# Reworking a nanobody against a thioredoxin family protein

The target, a thioredoxin family protein from Sulfuricurvum sp.: MHLLLFGTGCDSCRELAATIEEAIRRCEYTVTFEKTSDLHRMLSYGIQSTPSVVLEGKLLSVGKKLTLEEVMAAFDTANAMKTNHPVLQL

The starting nanobody: QVQLVESGGGLVQPGGSLRLSCVASGFTVSFPTANWFRQAPGKEREFVAGVIYLDGYTYYADSVKGRFTVSRDDAKNTVYLQMNSLKPEDTGVYYCKRLVKETYRSLWGQGTQVTVSS

The site spans the target's helical stretch from Leu68 to Met81, with Arg26, Glu28, Tyr29 and the C-terminal tail nearby. Acidic side chains (Glu69, Glu70, Asp76) lie among nonpolar ones (Leu68, Met72, Ala73, Ala80, Met81). The binder meets them with its three CDR loops and some framework.

Every structure here is a computed model, and every binding outcome is a prediction drawn from such models. Numbering is sequential along each chain, with no antibody scheme. Each step alters the working design, the best binder so far.

## Thr33Ser, Tyr59Phe and Ser106Ala

What happens when each CDR gives up a small chemical group? The variant comes out behind in the prediction, and the starting design stays.

The original side chains all form hydrogen bonds: Thr33 to the target's Asp76, Tyr59 to Thr77 and Ser106 to Glu28. Phenylalanine and alanine lack the necessary hydroxyl, which may matter, but the variant has no reliable modeled pose and no single replacement can be blamed.

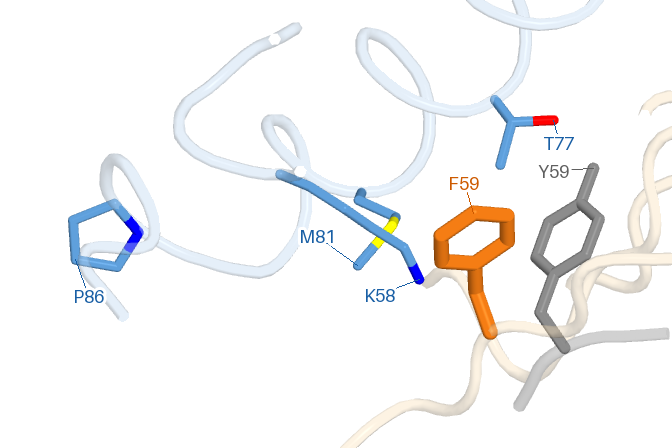
Tyr59Phe near Thr77 and Met81, with the old side chain gray, the new one orange and target residues blue. Dashes in these pictures mark polar contacts in a single prediction; the text goes by what most predictions agree on, which may be fewer bonds.

## Ile52Val

Does a shorter side chain at this CDR2 position matter? The prediction is about level, so Ile52 stays.

Both residues only graze the target's Ala73 and Thr77, so the missing carbon probably has little to contribute.

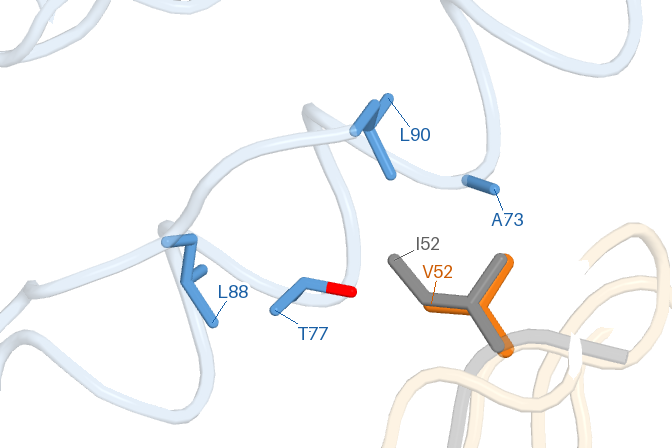
Ile52Val beside the target's Ala73 and Thr77.

## Tyr104His

How does a smaller, more polar ring fare in CDR3? It falls behind in the prediction and is dropped.

Tyr104 rests against the target's Arg26, Leu68, Glu69 and Met72. Histidine keeps Arg26 and Met72, even hydrogen bonding to the arginine, but loses the other two. Nonpolar coverage around Leu68 seems worth more than the new bond.

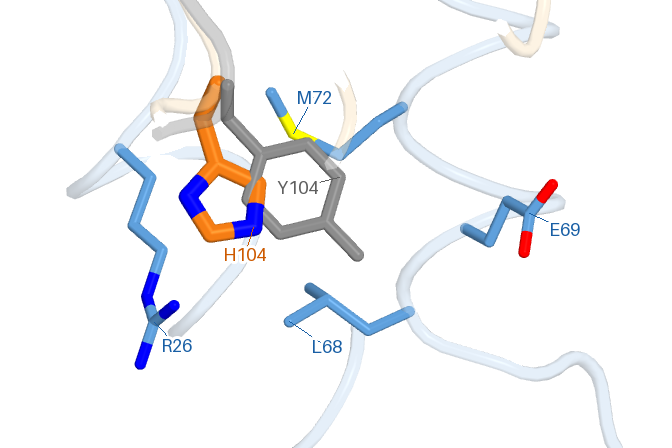
Tyr104His among the target's Arg26, Leu68, Glu69 and Met72.

## Pro32Ile, Ile52Val and Leu54Phe

What comes of reshaping three nonpolar side chains in CDR1 and CDR2? The variant comes out ahead in the prediction and becomes the working design.

Ile32 adds the target's Ala73 to proline's contact with Glu69. Phe54 covers Glu69, Glu70 and Ala73, where leucine reached only Glu70, while Val52 stays peripheral. The binder shifts, gaining a salt bridge from its Lys97 to Glu28 and losing hydrogen bonds to Asp76 and Thr77. Broader packing on the helix plausibly helps, though neither Ile32 nor Phe54 is isolated here.

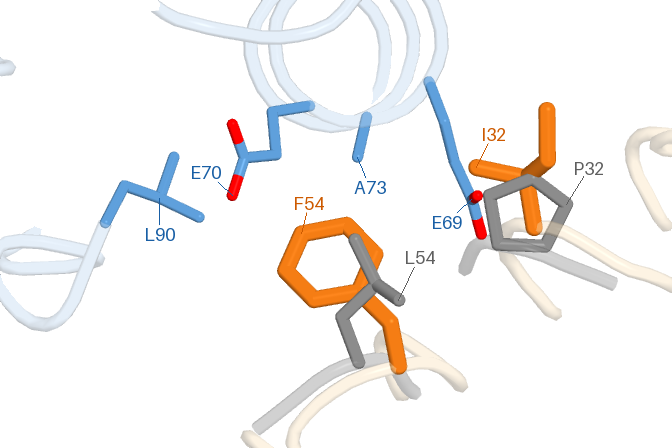
Leu54Phe and Pro32Ile near the target's Glu69, Glu70 and Ala73.

## Ile32Trp

What does a much larger side chain do in CDR1? Predicted binding hardly moves, and Ile32 remains.

Tryptophan keeps the target's Glu69 and trades Ala73 for Leu68 and Met72. Elsewhere, the binder's Asn35 regains its hydrogen bond to Asp76, while Lys97 loses its salt bridge to Glu28. The exchanges appear to cancel.

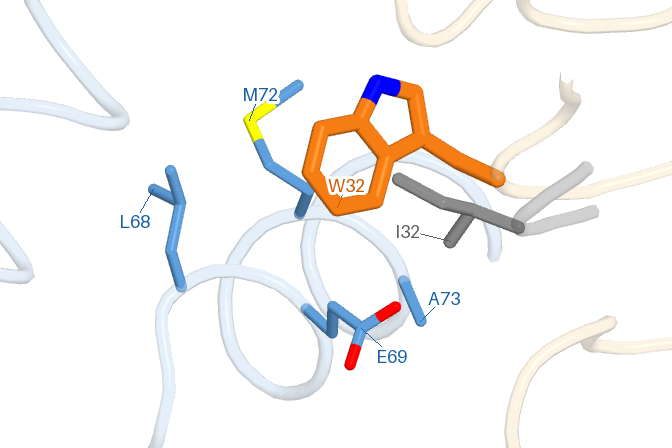
Ile32Trp with the target's Leu68, Glu69, Met72 and Ala73.

## Ile32Arg, Tyr59Leu and Tyr104His

How does the binder respond to one new arginine and two fewer tyrosines? It lands far behind in the prediction, and all three replacements are discarded.

The original residues cover the target's Glu69 and Ala73 (Ile32), Thr77 and Met81 (Tyr59), and Arg26, Leu68 and Met72 (Tyr104). No dependable pose emerges to show what survives. His104 was already unfavorable alone, but the other two may add to the cost.

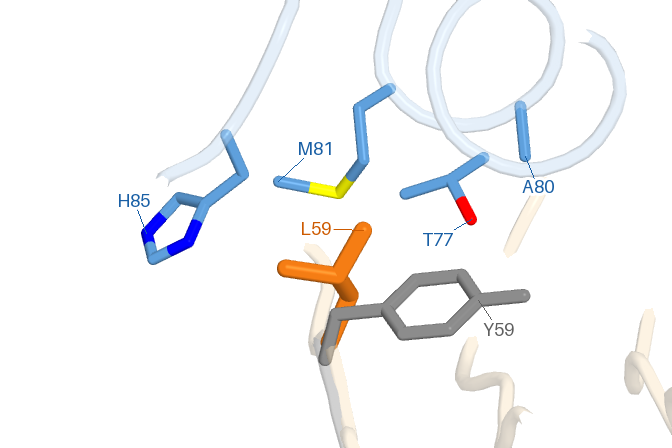
Tyr59Leu, laid onto the earlier design's pose, near the target's Thr77 and Met81.

## Tyr57Met

What if a flexible chain replaces this CDR2 ring? The two designs finish about even in the prediction, and Tyr57 is kept.

Tyrosine leans on His85 and Pro86 in the target's tail. Methionine finds no lasting contact, and the binder's Tyr59 loses Met81 too. Those contacts apparently count for little in this design.

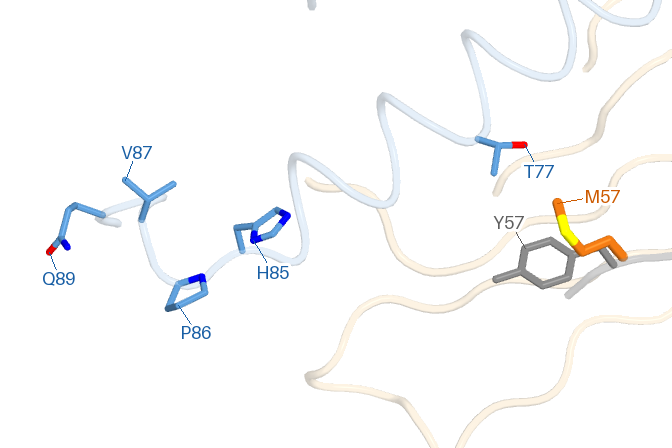
Tyr57Met near the target's His85 and Pro86.

## Phe54Arg, Tyr57Phe and Tyr59Ala

Where do three simultaneous CDR2 replacements leave the binder? They put it behind in the prediction, so none is retained.

Arg54 forms a salt bridge with the target's Glu70 but gives up Glu69 and Ala73. Phe57 leaves the tail and merely brushes Thr77, while Ala59 keeps Met81 and loses Thr77. The pose shifts, and the new charge pairing seemingly cannot offset the combined loss of packing.

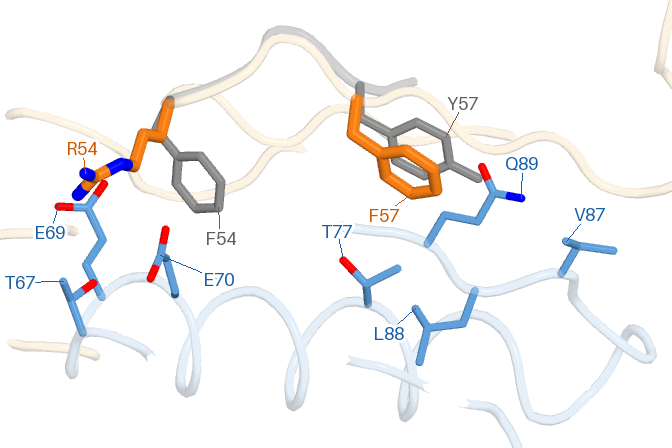
Phe54Arg and Tyr57Phe with the target's Glu69, Glu70 and Thr77.

## Ala34Ser and Tyr104Leu

What follows from serine in CDR1 and leucine in CDR3? This pair pulls ahead in the prediction, and both enter the working design.

Neither residue at position 34 steadily touches the target. Leu104 preserves tyrosine's contacts with the target's Arg26, Leu68 and Met72, and the neighboring Thr103 gains a backbone hydrogen bond to Arg26. Unlike histidine, leucine holds on to Leu68, suggesting that nonpolar fit matters more than a ring. An indirect contribution from Ser34 remains possible.

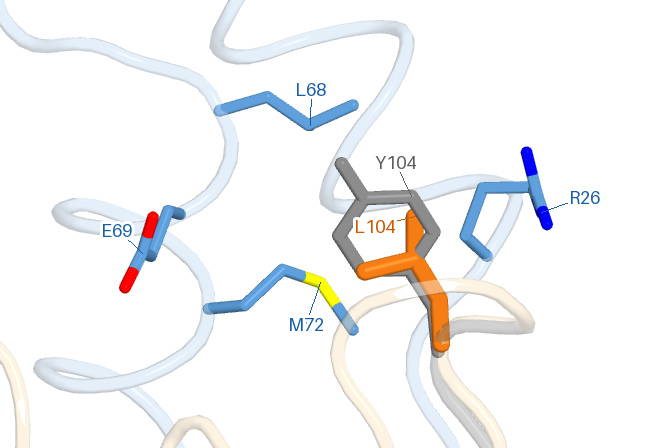
Tyr104Leu beside the target's Arg26, Leu68 and Met72.

## Phe54Leu

What does restoring the original CDR2 leucine do? The prediction is essentially a tie, and Phe54 stays.

Phenylalanine now touches the target's Glu69, Glu70, Ala73 and Leu88, whereas leucine reaches only Glu70. The contacts do not explain the tie, which cautions against crediting Phe54 alone for the earlier gain.

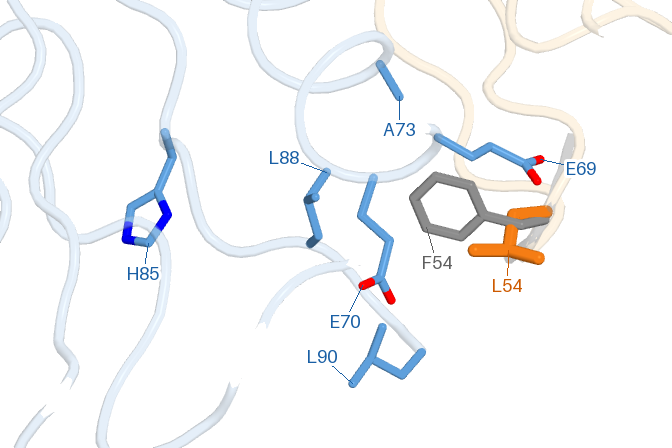
Phe54Leu near the target's Glu69, Glu70, Ala73 and Leu88.

## Phe54Trp

And a larger ring at the same position? The variant trails far behind in the prediction and is set aside.

Tryptophan keeps the target's Glu69, Glu70 and Ala73 but loses Leu88, and the pose moves. In CDR3, Lys101 loses its salt bridge to Glu69 and Leu104 leaves Met72, although Lys97 gains a bridge to Asp76. The extra bulk probably displaces the binder.

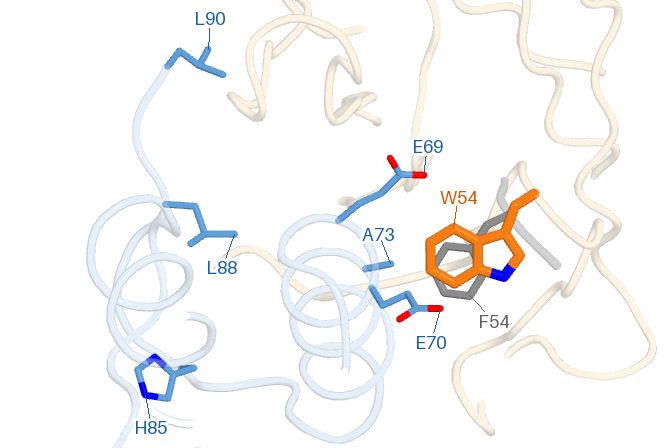
Phe54Trp with the target's Glu69, Glu70, Ala73 and Leu88.

## Asp55Asn

How does swapping an acid for its amide in CDR2 turn out? It comes out ahead in the prediction, and Asn55 joins the working design.

Aspartate hydrogen bonds to the target's His85, whereas asparagine only skims Leu88 and Leu90. The binder's Tyr57 moves from His85 and Pro86 to Leu88. The contacts offer no clear explanation, but removing a negative charge may suit this acidic site.

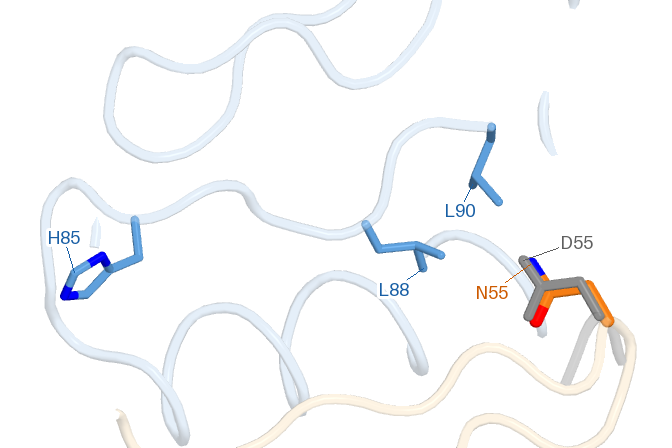
Asp55Asn near the target's His85, Leu88 and Leu90.

## Phe54Ser, Tyr59Trp and Thr103Arg

What results from shrinking one CDR2 ring, enlarging another and adding a charge to CDR3? The prediction puts the variant far behind, leaving the working design unchanged.

Ser54 abandons phenylalanine's packing on the target's Glu69, Glu70, Ala73 and Leu90. Trp59 keeps Thr77 and Met81 and adds Leu88, while Arg103 lacks threonine's backbone hydrogen bond to Arg26. The losses plausibly outweigh the gain, but their shares cannot be separated.

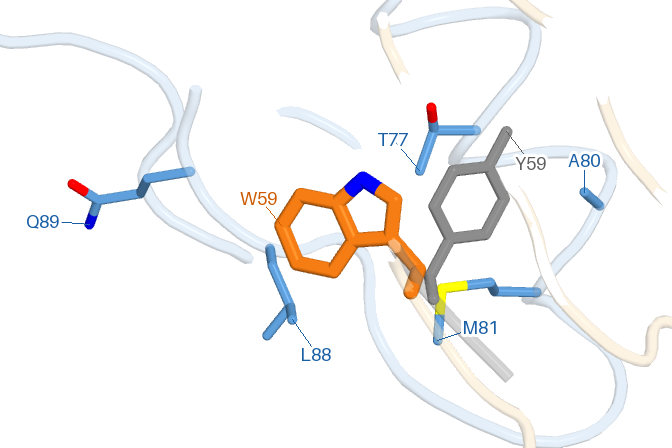
Tyr59Trp beside the target's Thr77, Met81 and Leu88.

## Phe54Asp

How does an acid fare at this CDR2 position? It drops far behind in the prediction, so Phe54 remains.

Aspartate loses the ring's packing and places a negative charge near the target's Glu70. The binder's Thr103 also loses its bond to Arg26. Since leucine is tolerated with little packing, charge repulsion is a likely contributor.

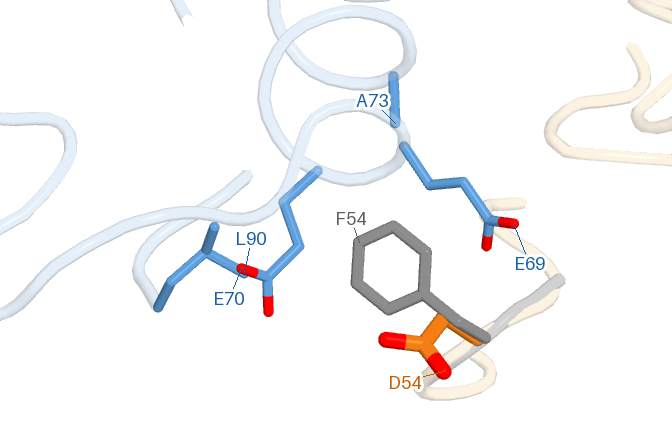
Phe54Asp near the target's Glu69, Glu70 and Ala73.

## Tyr59Thr

What if this CDR2 hydroxyl sits on a short side chain? The variant finishes far behind in the prediction and is not adopted.

Threonine reaches the target's Met81 but no longer Thr77. The binder's Phe54 and Tyr57 also lose Leu90 and Leu88, and new contacts with Asp76, Ala80 and Thr83 fail to compensate. Tyrosine may both cover the helix and position CDR2.

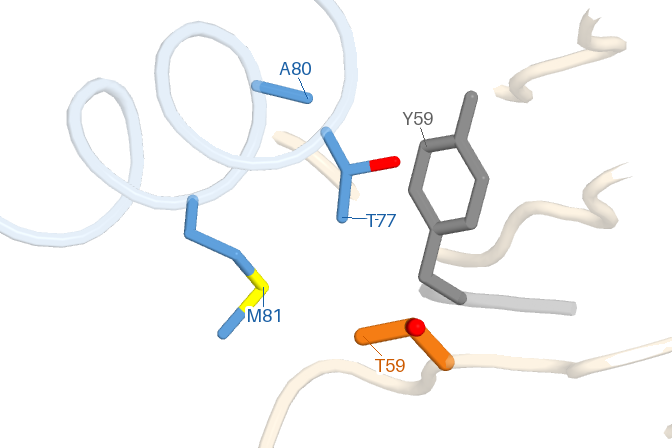
Tyr59Thr with the target's Thr77, Ala80 and Met81.

## Asn35Tyr, Val52Ile and Tyr59Gln

What happens when CDR1 gains a ring while CDR2 loses one and regains isoleucine? The combination comes out far behind in the prediction and is discarded.

Where Asn35 only grazes the target's Asp76, Tyr35 packs against Asp76, Thr77 and Ala80 and hydrogen bonds to Thr77. Ile52 reaches Leu88. Gln59, like threonine, keeps Met81 but loses Thr77, making it a plausible cause, though an unproven one.

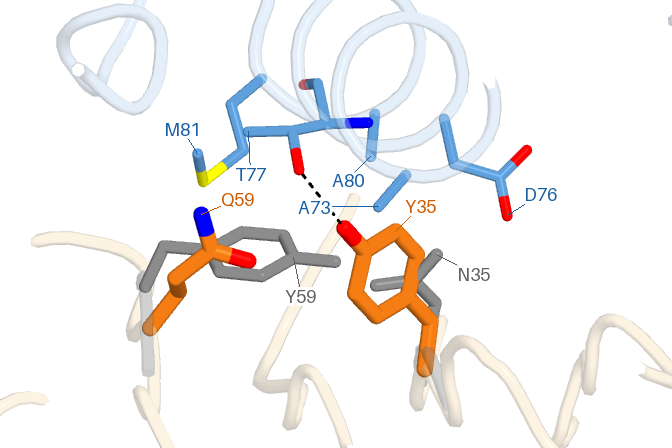
Asn35Tyr and Tyr59Gln near the target's Asp76, Thr77, Ala80 and Met81.

## The resulting design

The best design carries Pro32Ile, Ala34Ser, Ile52Val, Leu54Phe, Asp55Asn and Tyr104Leu. It comes out far ahead of the start in the prediction, with a confidently modeled interface.

Its sequence: QVQLVESGGGLVQPGGSLRLSCVASGFTVSFITSNWFRQAPGKEREFVAGVVYFNGYTYYADSVKGRFTVSRDDAKNTVYLQMNSLKPEDTGVYYCKRLVKETLRSLWGQGTQVTVSS

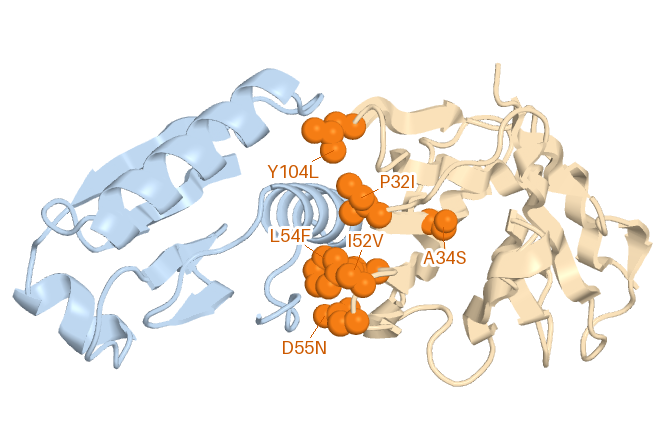
The final complex, with the target pale blue, the binder pale orange and side chains that differ from the start as orange spheres.

## What this target wants from a binder

The predictions favor nonpolar packing along the target's helix. That means isoleucine or tryptophan at binder position 32 near Glu69, phenylalanine or leucine at 54 near Glu70, and leucine at 104 against Arg26, Leu68 and Met72. They favor keeping Tyr59 over Thr77 and Met81: every variant that replaces it falls behind, though only threonine is tested alone. Neutral asparagine is preferred to aspartate at 55, while 52 and 57 tolerate the single replacements tried.

The modeled interface also relies on binder Thr33 bonding to Asp76, Lys97 and Ser106 to Glu28, Lys101 to Glu69 and Thr103 to Arg26. Phe47 covers the target's Ala80 and Met81, and Leu99 covers Met72. None of these binder positions is tested alone.

The predictions argue against aspartate or tryptophan at 54, a short side chain at 59 and histidine at 104.